Shaping a minibinder against a nucleotidyltransferase family protein

A methionine on a helix is the most distinctive residue of this site, with side chains from two binder helices gathered around it. It belongs to the target, a nucleotidyltransferase family protein from the Terrabacteria group, and the binder is a 94-residue minibinder. All structures here are computed, and every verdict on binding is a prediction drawn from a modeled interface, not a measurement.

Target sequence: MSMIQAGLNTFPTPNLEVLKSLPWKSFCHRWHIAELAVFGSILRDDFSATSDIDILVTFESDARQSLMTLARIKHELEDMTGREIDILTRPSIEQSHNTARKRNILESAKAIYVV

Starting binder: EEEDEEFEEKIEKIIDEIFEKLKKFFDDDELRRRLQKVIMKGALESLEQEFSLLDAFDIYWELINREFGDSPNWKKIKKEMEDIKEKVEELENQ

This is the structural model for those sequences.
């Protein structure tokens, strides 16, 4: 069987091992990212060919990142992974009023690169 | 400095102001994330071609209206966008 599976998927679904193999050191250096983590369905059995990849970013400094910077990071991640990226910053989730979502994300997120 | 850097700085301020002024109408985390995504998409689109600040703002308006025009808060959202547009018009005319 080639890279194409029978059924719903037209090409291999990325997994955590594929994500860990990407050039995170140079990426995080360019964007001043101290920790890059994944959360959500990529960590579970229900991750599919159509699932978004949820990424939690912690920057090296307390400096506020503009939405333009976040948009550029999201775009580059989408180019690297071939998937839609939902980017979330650690301060934004820590400030969330949805305590269940905040706990679930912060407790389940798995770092794939740490400076 | 380069004119492109000044334009990008103004765009960054405009899109940050849009998010800051509108986020209060999106109390649900998921709706707030949808707002952020729409604004980020507009930011990238506004840099793909040589736009004026007003043309860039019209991109943000169109995307926000398309995504949230049926929102019960649309009248309030529209008012905030109109107020920001006036600031953009002033910046454009300097």
């Amino acid at each position: 069987m080639s890279m194409i599976q029978a059924g719903l998927n037209t090409f291999p679904t990325p997994n955590l091992e594929v994500l860990k193999s990407l050039p995170w050191k140079s990426f995080c250096h360019r964007w001043h990212i101290a920790e890059l983590a994944v959360f959500g369905s990529i960590l579970r059995d229900d991750f599919s060919a159509t699932s978004d990849i949820d990424i939690l970013v912690t920057f090296e400094s307390d400096a506020r990142q503009s939405l333009m910077t976040l948009a550029r990071i999201k775009h580059e991640l989408e180019d690297m992974t071939g998937r839609e990226i939902d980017i979330l910053t650690r301060p934004s989730i820590e400030q969330s009023h949805n305590t269940a979502r905040k706990r679930n994300i912060l407790e389940s997120a798995k770092a794939i690169y740490v400076v | 400095e380069e004119e492109d850097e000044e334009f990008e700085e103004k765009i960054e301020k405009i899109i940050d102001e849009i998010f800051e002024k509108l986020k209060k109408f999106f109390d649900d985390d998921e709706l707030r994330r949808r707002l952020q995504k729409v604004i980020m998409k507009g930011a990238l689109e506004s840099l793909e071609q040589e736009f004026s600040l007003l043309d860039a703002f019209d991109i943000y308006w169109e995307l926000i209206n398309r995504e949230f025009g049926d929102s019960p808060n649309w009248k309030k959202i529209k008012k905030e966008m109109e107020d920001i547009k006036e600031k953009v018009e002033e910046l454009e005319n300097q």

The methionine is target M68. The binder's first helix runs past target R64, S66, L67, M68 and R72. Its second also meets L67 and M68, and reaches target A71, H75, D86, S96 and R101. Each step makes one binder mutation in the baseline, meaning the best design so far.

Step 1. Q: What does I15M do in the first helix? A: Predicted affinity decreases. Binder I15 rests against target L67 and M68, and methionine touches the same residues, so the contacts do not explain the loss. A stiffer, branched side chain may fit better here. I15 stays.

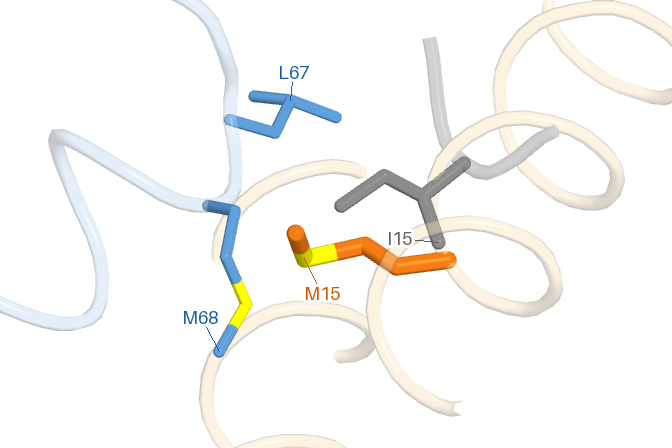
Binder I15M beside target L67 and M68, with the old side chain in gray, the new one in orange and target residues in blue. In every panel, a dashed line is a polar contact in that particular model; the description keeps to bonds found in a majority of the models.

Step 2. Q: How does M40R, in the second helix, fare? A: The predicted effect is strongly negative. Binder M40 lies among target L67, L70, A71 and K74, whereas the arginine variant cannot be placed with confidence. A positive charge probably sits badly on a mostly nonpolar patch next to a lysine. The baseline keeps M40.

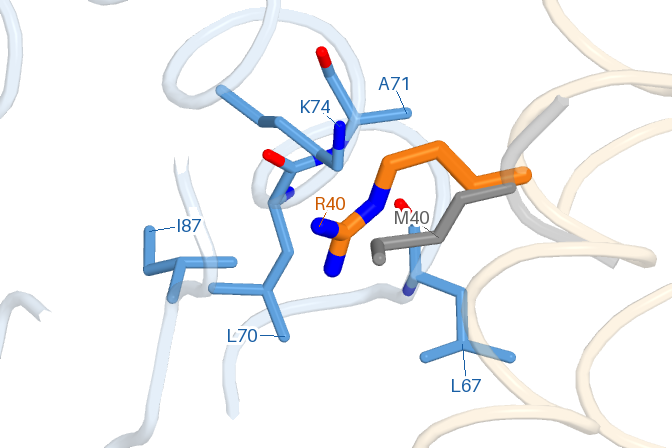
Binder M40R laid onto the earlier design's pose, with target L67, L70, A71, K74 and I87.

Step 3. Q: What follows from L44A, a turn farther along? A: Predicted affinity is far lower. Binder L44 covers target A71 and H75, and with alanine the model finds no reliable arrangement of the complex. A methyl group is probably too short to span the gap, and the leucine is retained.

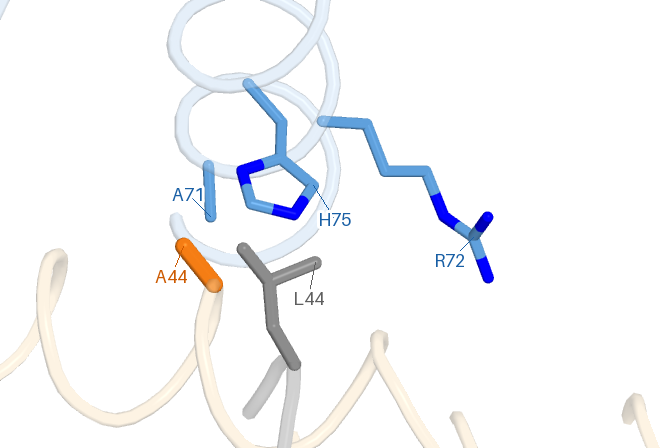
Binder L44A with target A71, R72 and H75.

Step 4. Q: What happens when E12R reverses a charge in the first helix? A: Predicted affinity decreases. Binder E12 lies against target S66 and M68, but the variant's placement is too uncertain to assign contacts. Arginine's length, or its positive charge near target R72, may be responsible. The mutation is dropped.

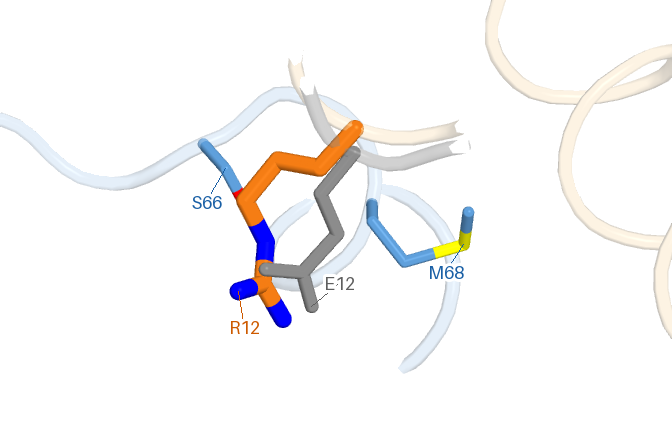
Binder E12R with target S66 and M68.

Step 5. Q: What comes of D16M? A: Predicted affinity decreases sharply. Binder D16 hydrogen bonds to the backbone of target L67, and the methionine variant has no dependable binding geometry. A carboxylate readily accepts a hydrogen bond from a backbone NH, a role methionine probably cannot fill. D16 remains.

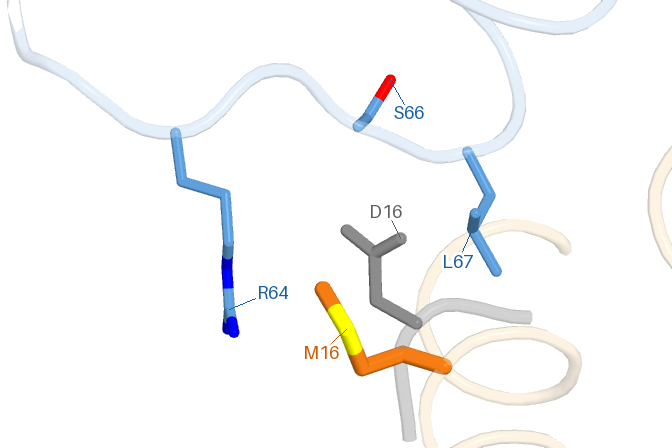
Binder D16M near target R64, S66 and L67.

Step 6. Q: What does R33H do in the second helix? A: Predicted affinity is far higher. Binder R33 forms a salt bridge with D86 on a target strand, but also sits near the like-charged target R101. Histidine hydrogen bonds to D86 and settles against both it and target L88. Meanwhile target R101 switches its salt bridge from binder D29 to E30, and D29 gains packing with target S96 and a hydrogen bond to the H97 backbone. A compact, mostly neutral ring plausibly relieves repulsion while fitting the strand better. R33H enters the baseline.

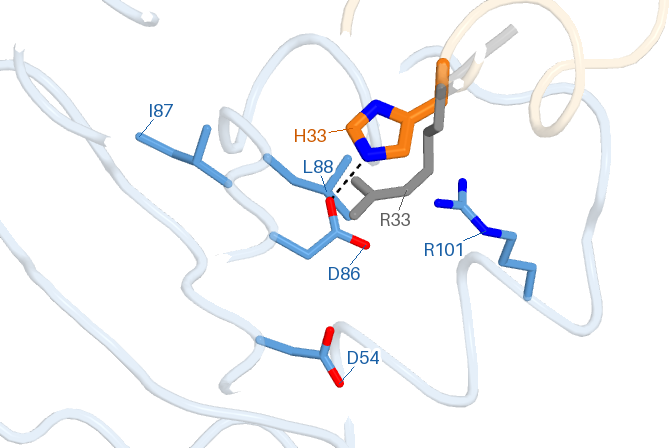
Binder R33H among target D54, D86, I87, L88 and R101.

Step 7. Q: How does the design respond to E48Q? A: Predicted affinity is essentially unchanged. Neither side chain keeps in touch with the target, which probably explains why the charge matters little. Elsewhere, binder K37 gains packing with target D86, while binder I11 and L44 lose it with target M68 and A71, respectively. The baseline keeps E48.

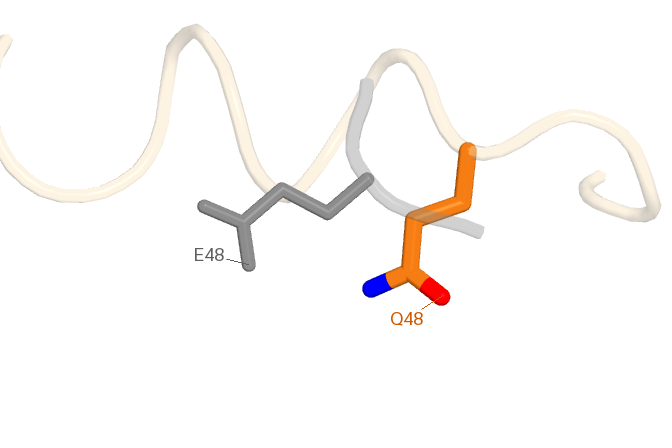
Binder E48Q, with no target residue close enough to draw.

Step 8. Q: What is the effect of L47D? A: The predicted effect is negative. Binder L47 leans on target M68, and aspartate exchanges that for a salt bridge with target R72. Among other shifts, binder E12 turns from target S66 to R72, and binder D29 loses its bond to the target H97 backbone. The new charge pairs apparently do not repay what is lost, and L47 stays.

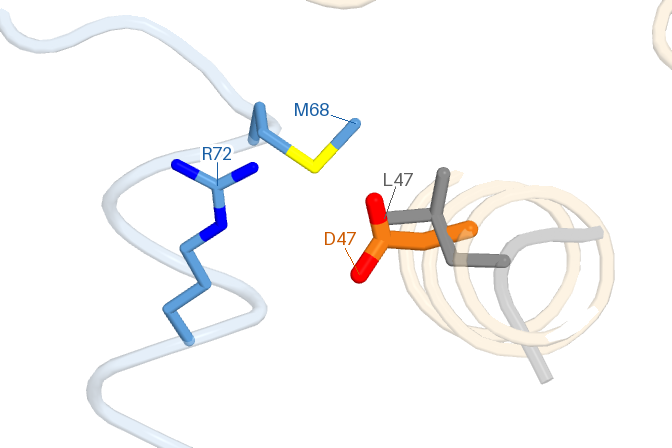
Binder L47D with target M68 and R72.

Step 9. Q: What does L44A do with H33 in place? A: Predicted affinity is again far lower. This time the model shows alanine making no lasting contact, where leucine reaches target A71 and H75. Added packing of binder K37 with target D86, and of binder M40 with target I87, does not compensate. This supports a need for reach at position 44, and leucine is kept.

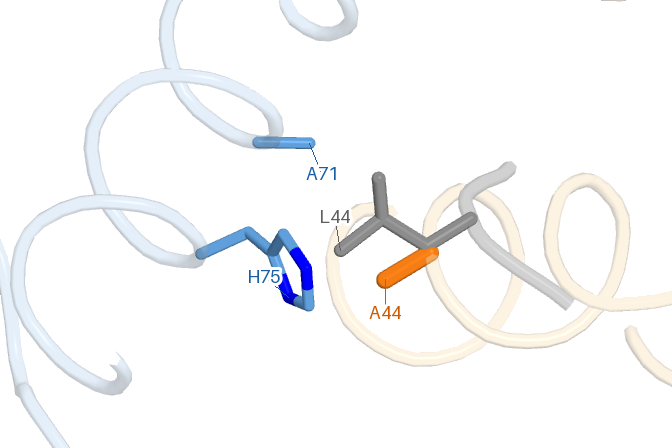
Binder L44A beside target A71 and H75.

Step 10. Q: How does E12A fare? A: Predicted affinity increases. Binder E12 hydrogen bonds to target S66 and touches S66 and M68, while alanine keeps only the M68 contact. Binder E8 now also meets target M68, and binder D16 meets target S66. Taken with E12R, this suggests that a small, uncharged residue lets its neighbors settle closer. E12A joins R33H in the baseline.

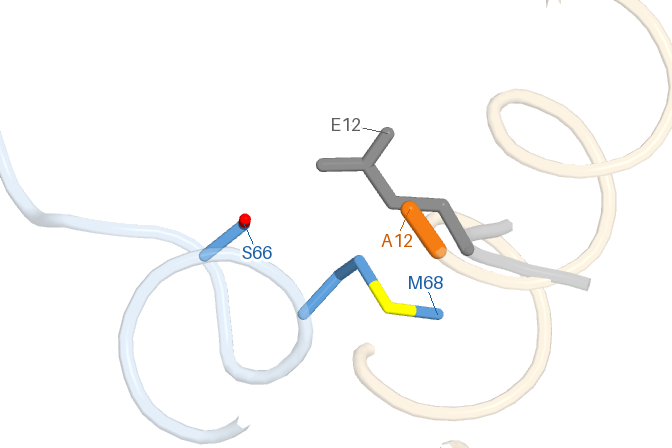
Binder E12A beside target S66 and M68.

Step 11. Q: What happens with D29G in the second helix? A: Predicted affinity is lower. Binder D29 rests against target S96 and hydrogen bonds to it and to the H97 backbone. Glycine, lacking a side chain, retains none of this and may also loosen the helix. D29 is kept.

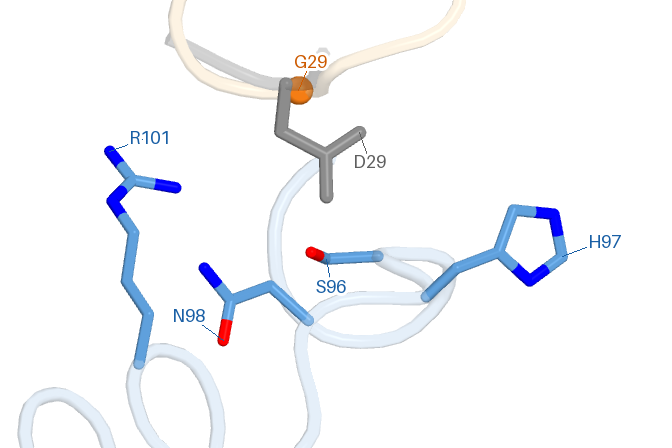
Binder D29G with target S96, H97, N98 and R101.

Step 12. Q: What does I15M do alongside A12 and H33? A: The predicted effect is negative once more. Methionine still meets target L67 and M68, but binder D16 loses its contact with target S66 and its bond to the L67 backbone, and binder I39 parts from L67. The longer side chain seems to disturb its neighbors' fit. I15 stays.

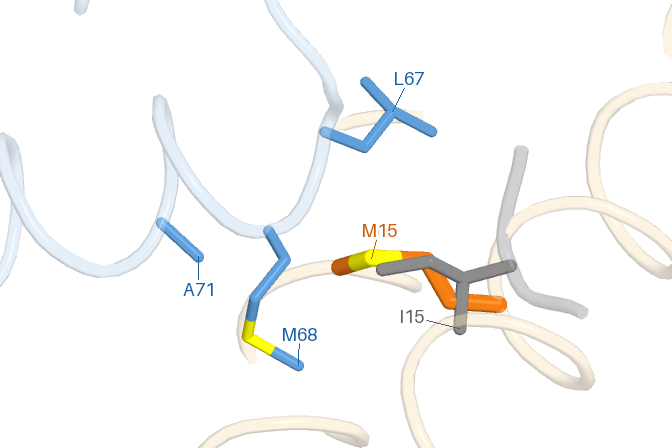
Binder I15M with target L67, M68 and A71.

Step 13. Q: What follows from I11V? A: Predicted affinity holds about steady. Valine is one carbon smaller than isoleucine, yet both reach target M68, so the extra carbon appears dispensable. The baseline retains I11.

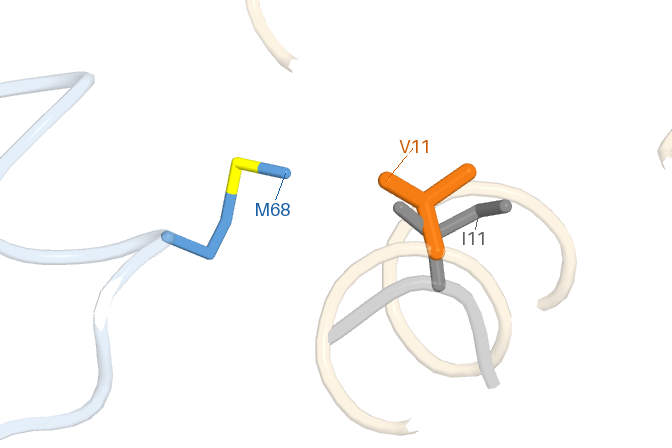
Binder I11V next to target M68.

Step 14. Q: How does the design respond to D29N? A: Predicted affinity decreases. Asparagine still touches target S96 but lacks aspartate's hydrogen bonds to S96 and the H97 backbone. Since glycine loses these too, the carboxylate seems to matter beyond its size. The mutation is set aside.

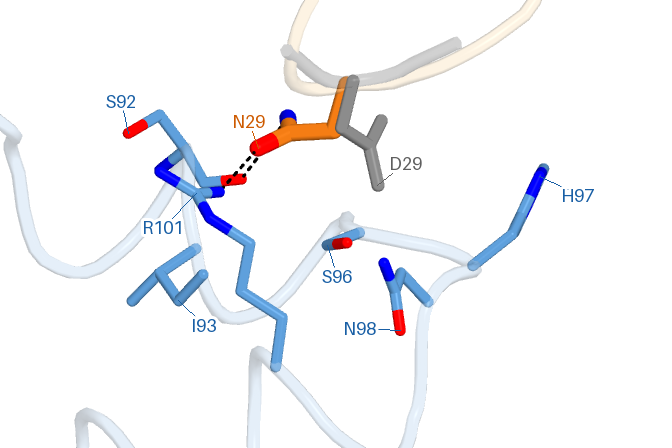
Binder D29N among target S92, I93, S96, H97, N98 and R101.

Step 15. Q: What is the effect of D16V? A: The predicted effect is strongly negative. Valine gives up aspartate's contact with target S66 and its bond to the L67 backbone, and binder E8, A12 and I15 all lose touch with target M68. Together with D16M, this suggests that the backbone bond anchors the first helix. D16 remains.

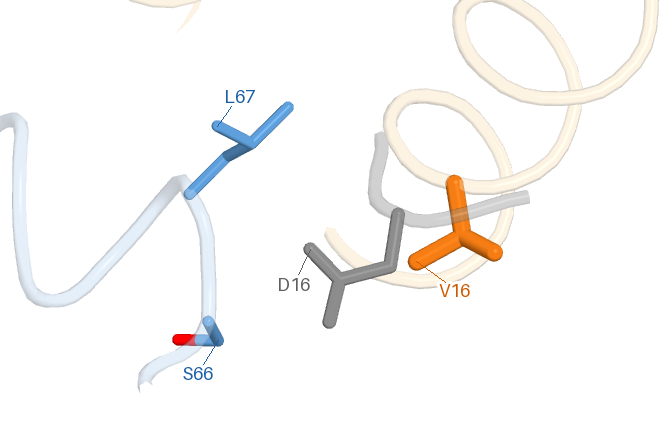
Binder D16V with target S66 and L67.

Step 16. Q: What does E8W do in the first helix? A: Predicted affinity is lower. Both glutamate and tryptophan lie against target M68, but only glutamate forms a salt bridge with target R72. The large ring finds no new partner, so the lost charge pair is the likely cost. E8 is retained.

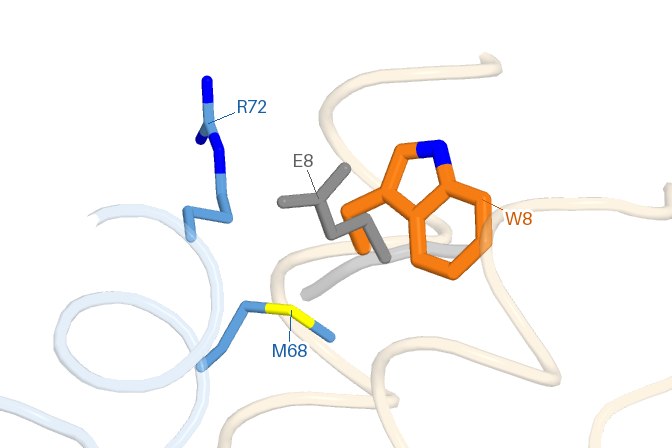
Binder E8W beside target M68 and R72.

Step 17. Q: What comes of D16E? A: The predicted effect is about neutral. Glutamate preserves the contact with target S66 and the bond to the L67 backbone, adding packing with L67 and a salt bridge with target R64. Binder I39 and M40 come away from L67, perhaps canceling those gains. The baseline keeps D16.

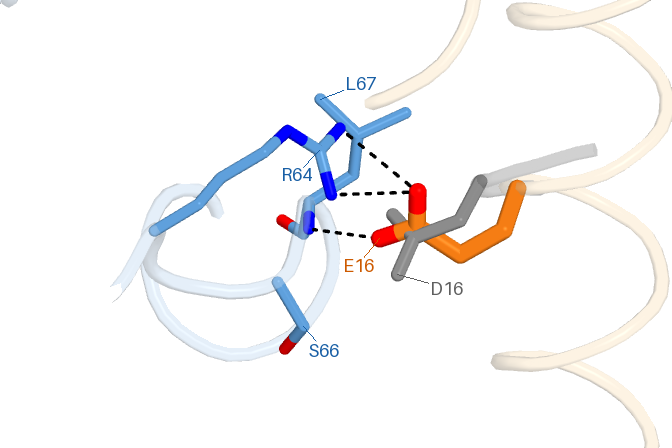
Binder D16E with target R64, S66 and L67.

The best design overall carries E12A and R33H. Its interface is modeled with confidence, and its predicted affinity is far higher than that of the starting binder.

Final binder: EEEDEEFEEKIAKIIDEIFEKLKKFFDDDELRHRLQKVIMKGALESLEQEFSLLDAFDIYWELINREFGDSPNWKKIKKEMEDIKEKVEELENQ

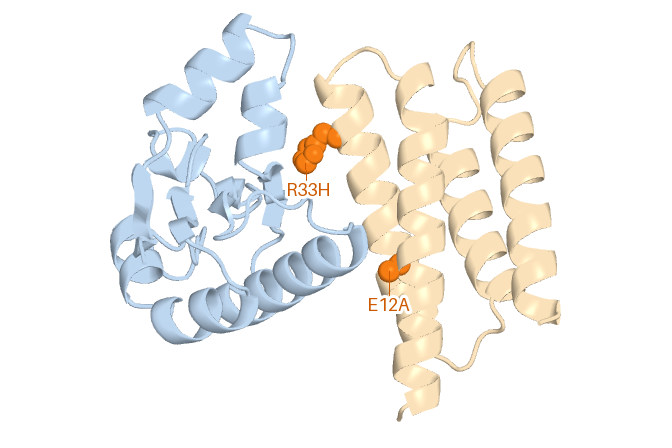
The whole final complex, with the target in pale blue, the binder in pale orange and the side chains of binder A12 and H33 as orange spheres.

The predictions favor a binder that surrounds target L67 and M68 with nonpolar side chains. These include binder I15, M40 and L47, with isoleucine or valine at 11 and a small alanine at 12, while L44 extends the cover to target A71 and H75. Binder F19, I39 and A43 also line this patch but are untested.

Around that core, the models prefer precisely placed polar groups on the binder: aspartate or glutamate at 16 for the target L67 backbone, aspartate at 29 for target S96 and H97, and glutamate at 8 for target R72. At 33, histidine suits target D86 and L88 without bringing arginine's charge close to target R101.

The predictions argue against arginine at binder positions 12, 33 and 40, aspartate at 47, methionine at 15 and alanine at 44. They also disfavor removing the carboxylates at 8, 29 and especially 16.